# Swapping side chains on a nanobody against a Phormidesmis lipoprotein

The starting design is a nanobody that lays all three CDR loops against its target, a Phormidesmis protein annotated with a prokaryotic membrane lipoprotein lipid attachment site. The sequence shown may be just one domain.

Target: MSNSPRQMLLPLLIAITLAGCAGHPPEPPSVTETSAARADLADRVQFIENYVTFRRKYVKLDYDVMYQNNGGGLIPAPSDWDIRLIAEVPPAEIDDWVPVGADKIAVSQPEWLRELPGSIERNGITEWYRKSGTVVAIDRTRSIVAYWNTTMPE

Starting binder: QVQLVESGGGLVQAGGTLKLSCAASGSTFGIIFMAWYRQAPGKQRELVASIVGPGDTKYADSVKGRFTISKDNAENTLYLRMNSLKPEDTAVYYCKAAFPGYEGDDDYWGQGTQVTVSS

Backbone model:
């Protein structure tokens, strides 16, 4: 969490969402949410799958998502996000989490993984992959995946 | 790996409506950003509309209020509803899917679908 997603200056636009302008569709709100906000697995999955096309099965899921909708104001700007998750998945699906063409990388247990909510075991994960802005870790013994995609530097 | 196939283009009179579709197939895991671009003869390819998340949409000024981008996550399909079409909307329309991120993007493009708007 020390490298948490950039917080955008969204409090200013809460007032605009008060009214919902006539003739404009509502903009989706900016979000900073962890899985602690949703008790049911199905609700957690629906939340995550609204942002990223995973289409996977989950046994357990914890996440920390920052999404800043920069386009809802009077002057549009690119949106930013930081999407982090850890999940227990069916063992038959664990390899499907590794992006095609991803590079193996060496990673010491990063702080972002330790800081994710919930009790899914995450120590000692040694198989790490990166493709572009996506980092994925898998643990075949425990059938655990961790995923991180961010638009922010660092 | 990801294949994008556009459809729904054609010839339409000015003031008319078209709905473009872009079906994504293959390894669609991890797609976050989808967009429509267009290229008229002799011009550079330009962004028309983009979508991230549950409805974070952006539009080129020239199409705001006339075009609507949407997606169906269950079907991996991107749509562009084009109303009040003008002759200057004539172009090849391309679908794009991307995995944007801090250290770079992987972009996938369709082959395009022709839209022709007659006076």

Numbering is sequential along each chain, with no antibody scheme. In CDR1, G30 and I31 form backbone hydrogen bonds with target T53, while F29 rests against target F54, R56 and W97. Binder I32, V52 and P100 gather around target W81. In CDR3, E103 and D106 form salt bridges with target R130 and K131, respectively.

All structures and binding effects here are predictions from computer-built interfaces, not measurements.

## CDR1 and its neighbouring loops

Binder I31 bonds to target T53 through its backbone, and binder V52 leans on target W81. Would an I31K, V52G variant bind better or worse than the starting design?

Worse; predicted binding drops, and the starting design stays. The variant finds no reliable placement. Glycine removes a nonpolar contact and lysine adds a charge near the backbone pairing, so either could be responsible.

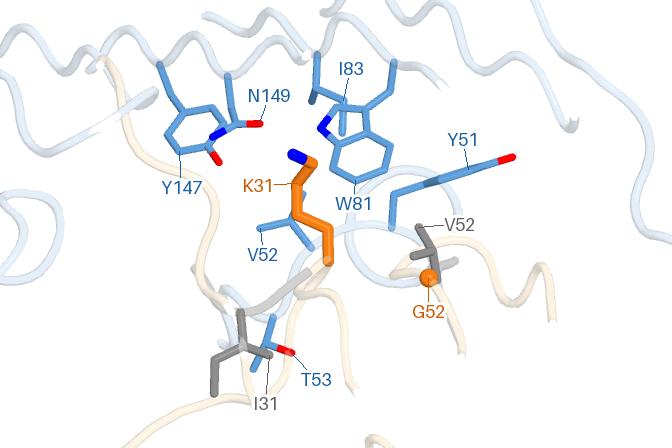
I31K and V52G laid onto the earlier pose near target T53 and W81, with old side chains gray, new ones orange and target residues blue. Each close-up shows one of several predicted models, with close polar atoms joined by dashes; the text goes by what most predictions agree on, which may be fewer bonds.

Binder T28 grazes target T53, K58 skims the target loop around A77 and S79, and P100 touches target W81. What do T28I, K58R and P100R do to complex formation?

It is predicted to be strongly favoured, and this becomes the best design so far. I28 settles against target T53. R58 hydrogen-bonds to target S79 and the A77 backbone, while R100 touches target W81 and G133. Binder F99 also gains contacts with target K131, S132 and N149. Arginine's reach and hydrogen-bond donors plausibly suit these loops, though the swaps share the credit.

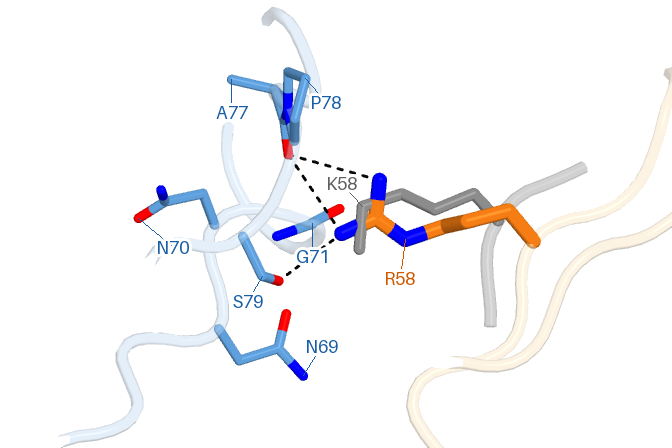
K58R beside target A77, P78 and S79.

Binder I31 still pairs with the target T53 backbone, and D106 holds target K131 by a salt bridge and bonds to target S132. Are I31A and D106Q bad news for binding?

Yes, very bad news in the prediction, and both are dropped. No dependable pose emerges. Glutamine cannot form the salt bridge, which may matter, but the effect of shrinking binder residue 31 cannot be separated out.

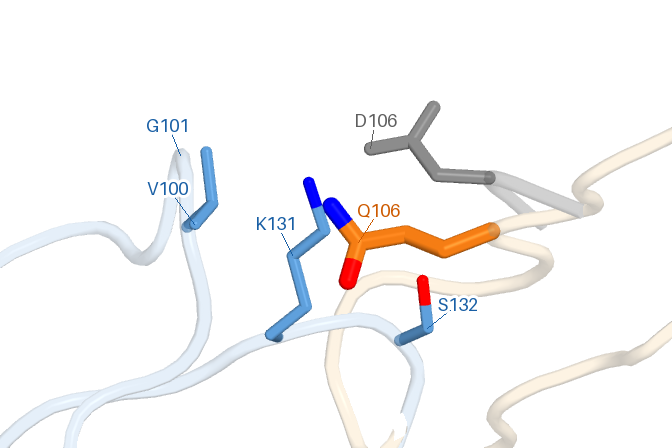
D106Q laid onto the earlier pose near target K131 and S132.

Binder R58 bonds to target A77 and S79, and R100 lies against target W81 and G133. Does a variant that reverts them with R58K and R100P bind better or worse than the best design so far?

Worse; modelled binding falls, so the arginines stay. The pose shifts, K58 only brushes its loop, P100 retains just target W81, and binder F99 loses its contacts. Because binder I28 is still present, this step shows that at least one arginine contributes.

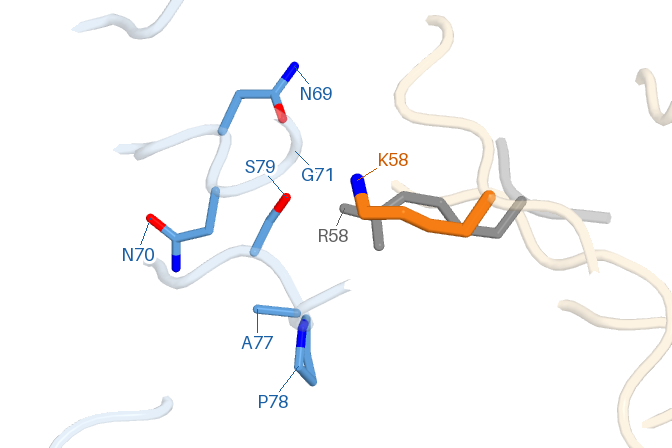
R58K beside target A77, P78 and S79.

## The patch around target W97

Binder F29 sits against target F54, W97 and P99. Binder F99 touches target K131 and S132 and bonds through its backbone to target N149, while Y108 grazes K131. How do F29W, F99G and Y108K affect complex formation?

They are predicted to leave it about the same and are not kept. W29 reaches further, to target R56, V136 and Y147. G99 retains only the backbone bond, and K108 makes no lasting contact. Gains and losses may cancel.

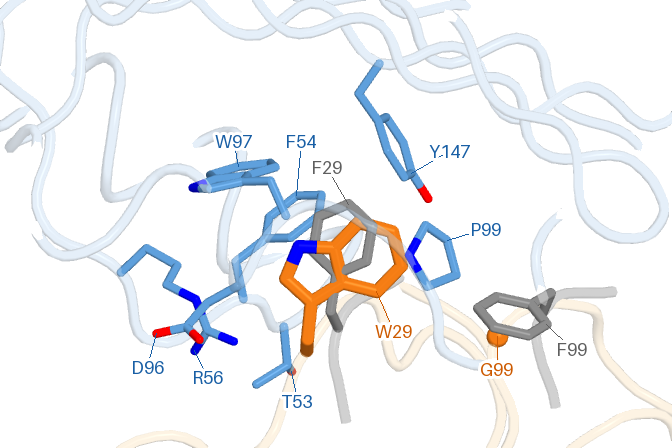
F29W and F99G, with target F54, W97, P99 and Y147.

Binder F29 again starts against the target W97 patch, and F99 against target K131, S132 and N149. Are F29W and F99N bad news?

No, they are predicted to be good news, giving a new best design so far. W29 adds target V136 and Y147 and hydrogen-bonds to the target W97 backbone, which a phenylalanine side chain cannot do. N99 keeps the backbone bond to target N149. The advantage over the previous step could come from asparagine rather than glycine, from retaining binder Y108, or both.

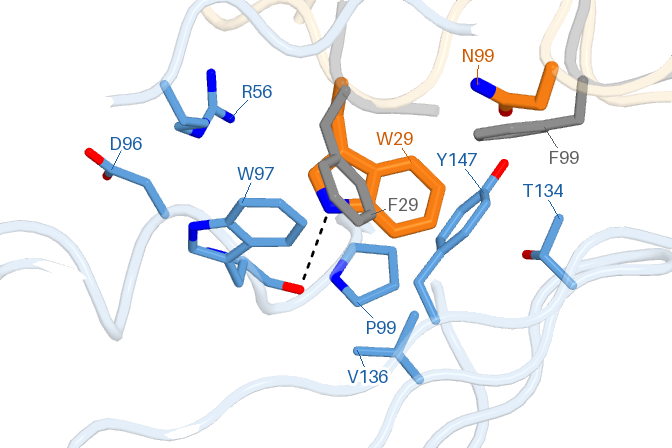
F29W and F99N, with target W97, P99, V136 and Y147.

Nearby in CDR2, P54 nestles against target P28, N50 and Y51, and G55 grazes target P28. Would a variant with P54L and G55E bind better or worse?

Worse; predicted binding drops, and neither is kept. L54 holds only target N50, and E55 finds no stable partner. Proline's compact ring may fit target Y51 better or help shape the binder loop.

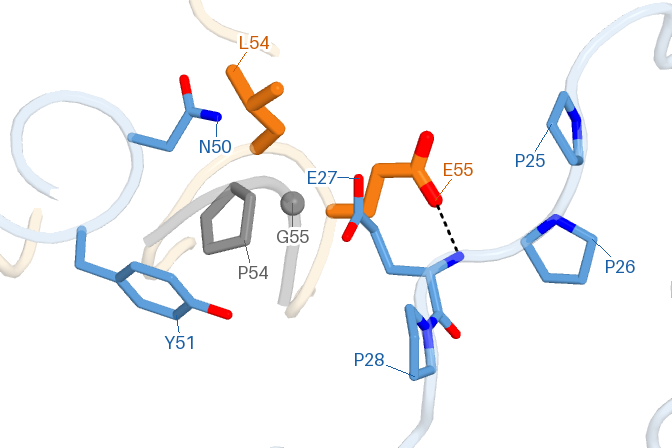
P54L and G55E near target P28, N50 and Y51.

Binder W29 covers the target W97 patch, R58 bonds to target A77 and S79, and R100 touches target G133 and bonds to the T150 backbone. What follows for complex formation from W29F, R58K and R100T?

It is predicted to be disfavoured, so the design is unchanged. F29 touches the same residues but lacks the hydrogen bond, K58 disengages, and T100 touches only target S132. Binder D106 also loses its salt bridge. The lost polar contacts are a likely shared cause.

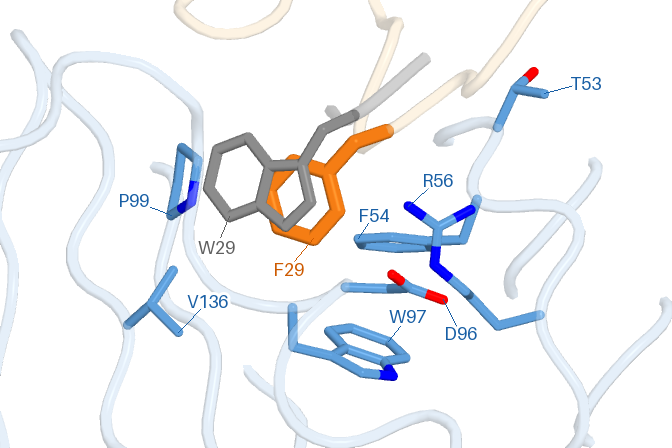
W29F among target F54, W97, P99 and V136.

Binder W29 occupies that same patch, D56 hydrogen-bonds to target Y67 and S79 despite the like charge of nearby target E27, and N99 bonds to target N149. Are W29R, D56T and N99L bad news?

Yes, predicted binding falls sharply, and all are discarded. The complex has no trustworthy pose. Arginine seems ill suited to a largely nonpolar patch beside target R56, though the other swaps may contribute.

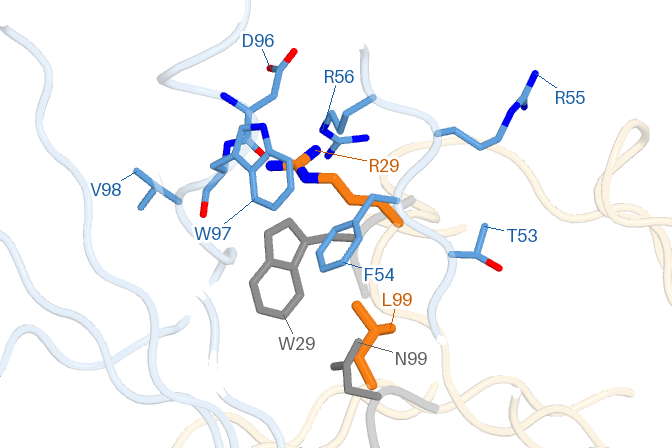
W29R and N99L laid onto the earlier pose, with target F54, R56 and W97.

## CDR2 and CDR3 beside target S79

Binder R58 bonds to target A77 and S79, Y102 rests on target P78, and G104 has no regular partner. Does a variant with R58Q, Y102M and G104S bind better or worse?

Worse; computed binding declines, and the swaps are set aside. Q58 merely brushes target A77, while M102 and S104 make no lasting contact. Glutamine probably lacks arginine's reach, and losing the tyrosine ring may add to the cost.

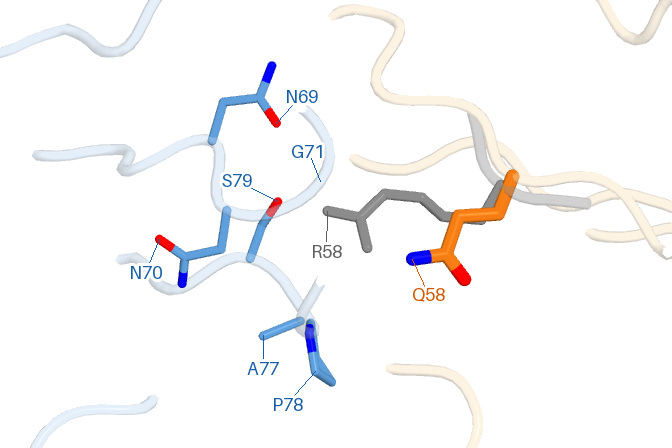
R58Q beside target A77, P78 and S79.

Binder V52 lies against target Y67 and W81, and G55 lightly touches target P28. What do V52I and G55D mean for complex formation?

It is predicted to be favoured, and this becomes the best design so far. I52 meets the same rings, perhaps filling the space better with its extra carbon. D55 has no steady partner, but binder D56 no longer sits close to target E27, and binder K71 bonds to the target N50 backbone. Either swap could drive this adjustment.

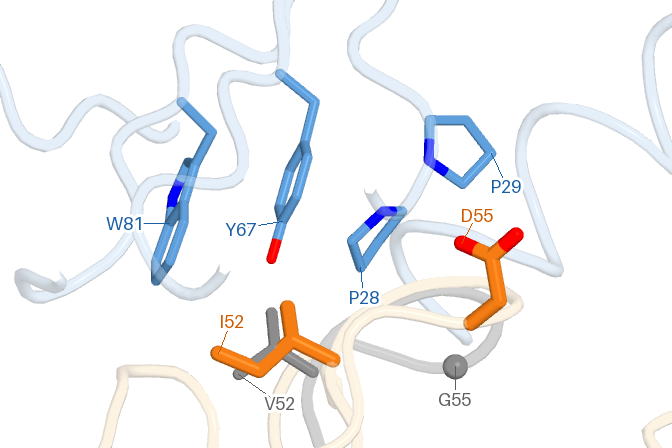
V52I and G55D near target P28, Y67 and W81.

Binder G26 grazes target R55, and binder G101 grazes target W81. Are G26D and G101I bad news?

Yes, the prediction is weaker binding, and both glycines stay. D26 gains a salt bridge with target R55, and I101 meets target P78, S79 and W81. However, binder I28 loses its side-chain contacts with target T53, F54 and R55. New contacts may not repay the disturbance of established ones.

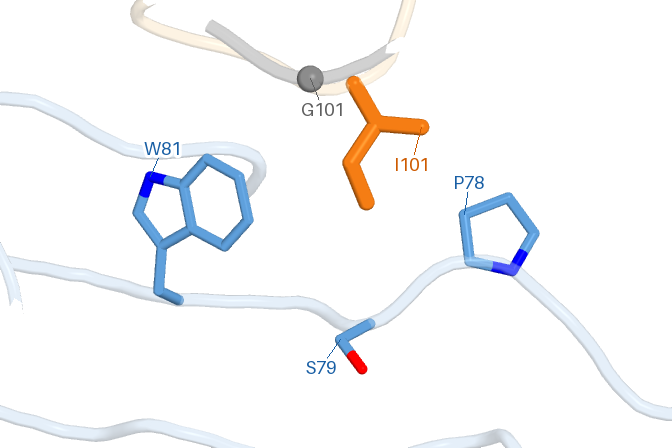
G101I beside target P78, S79 and W81.

## CDR1 along target V52 to R56

Binder I28 lies along target T53, F54 and R55 and bonds through its backbone to target R56. Binder G101 skims target W81, and D106 pairs with target K131. Would an I28V, G101F, D106K variant bind better or worse?

Much worse; predicted binding drops steeply, and none is kept. V28 loses target F54, F101 still only skims W81, and K106 disengages. Replacing a salt bridge with like charges is a plausible cause, though not an isolated one.

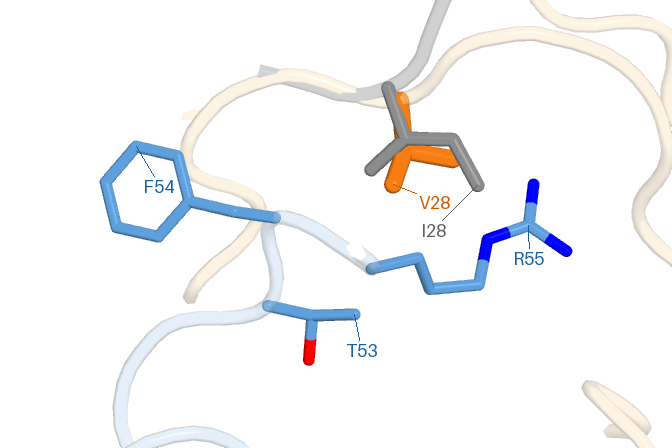
I28V beside target T53, F54 and R55.

Binder I32 sits among target V52, W81 and N149, R58 bonds to target A77 and S79, and D105 bonds to target S132. How does complex formation respond to I32S, R58A and D105Y?

It is predicted to be strongly disfavoured, so the design stands. No convincing pose remains. Serine gives up nonpolar bulk, alanine cannot make arginine's hydrogen bonds, and tyrosine replaces a small acid, so the damage may be spread across all three loops.

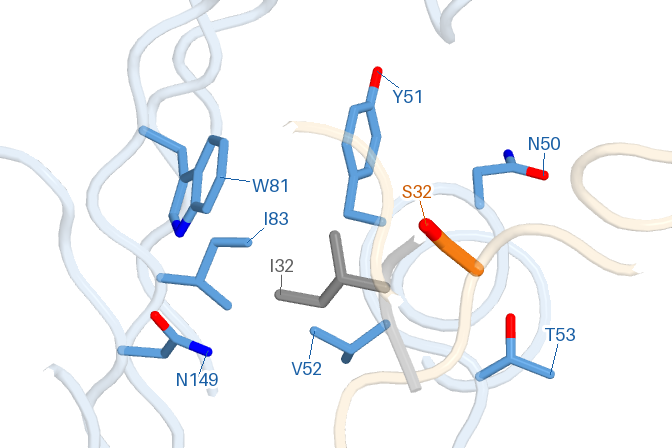
I32S among target V52, W81 and N149.

Binder I32 fills that same spot by target W81, and binder G53 lightly touches target N50 and Y51. Are I32P and G53S bad news?

Yes, very bad news by prediction, and both are rejected. The binder cannot be placed reliably. Proline may distort the backbone beside the pairing with target T53, and serine may crowd a position suited to glycine.

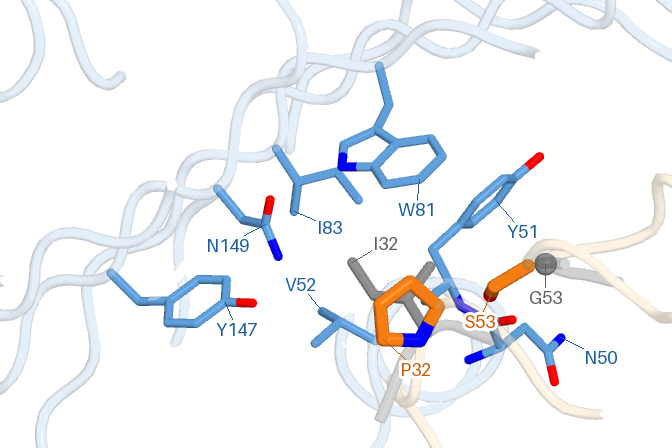
I32P and G53S laid onto the earlier pose near target Y51, V52 and W81.

Binder W29 spans target F54, W97, V136 and their neighbours, D56 bonds to target Y67, N69 and S79, and R100 bonds to target G133, N149 and T150. Would a variant carrying W29F, D56N and R100D hold the target more or less tightly than the best design so far?

Less tightly; modelled binding drops, and the swaps are not kept. The pose shifts, and F29 touches only target F54, R56 and W97. N56 still leans on target Y67 but bonds to the target P29 backbone instead, while D100 hardly makes contact. Aspartate cannot donate arginine's hydrogen bonds, which probably explains part of the loss.

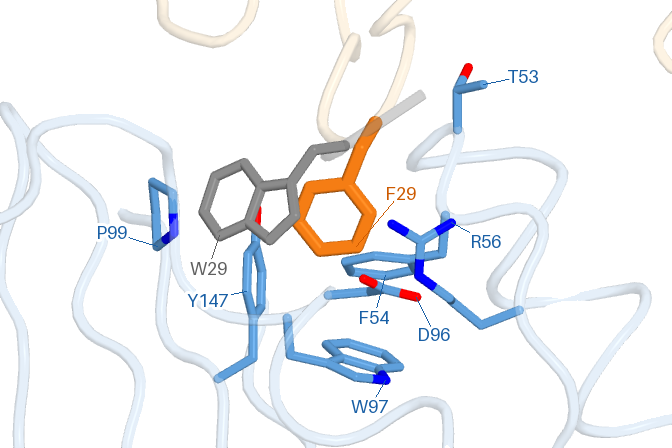
W29F near target F54, R56 and W97.

## What this target wants from a binder

The best design overall carries T28I, F29W, V52I, G55D, K58R, F99N and P100R. It is predicted to bind far better than the start, with a confidently modelled interface.

Final binder: QVQLVESGGGLVQAGGTLKLSCAASGSIWGIIFMAWYRQAPGKQRELVASIIGPDDTRYADSVKGRFTISKDNAENTLYLRMNSLKPEDTAVYYCKAANRGYEGDDDYWGQGTQVTVSS

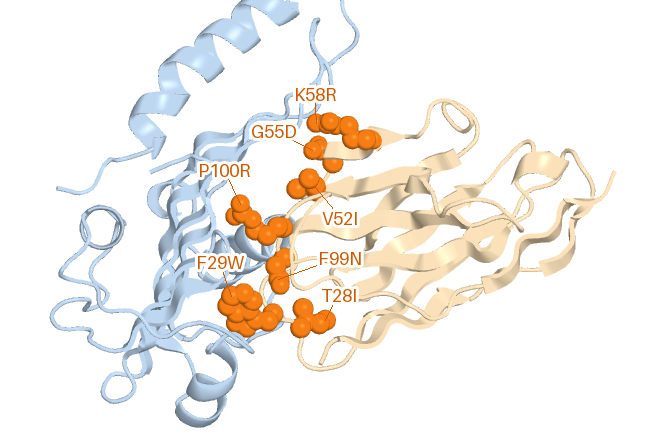
The whole final complex, with the target pale blue, the binder pale orange and side chains that differ from the start as orange spheres.

Since the swaps came in groups, preferences at single positions are inferences. In CDR1, the predictions favor isoleucine at 28 along target T53 to R55, tryptophan at 29 against the target W97 patch, and undisturbed backbone pairing of 30 and 31 with target T53. Isoleucines at binder 32 and 52 supply nonpolar bulk against target W81.

Around that core, they favor polar side chains that reach a partner: binder D56 and R58 by target S79, R100 by target G133, N149 and T150, D105 by target S132, and D106 opposite target K131. Binder 99 contributes a backbone bond to target N149, and asparagine serves there.

The predictions argue against shortening the arginines, removing the negative charge at binder 106, replacing binder I31, I32 or P54 with the residues tried, and adding contacts that come at the expense of CDR1's fit.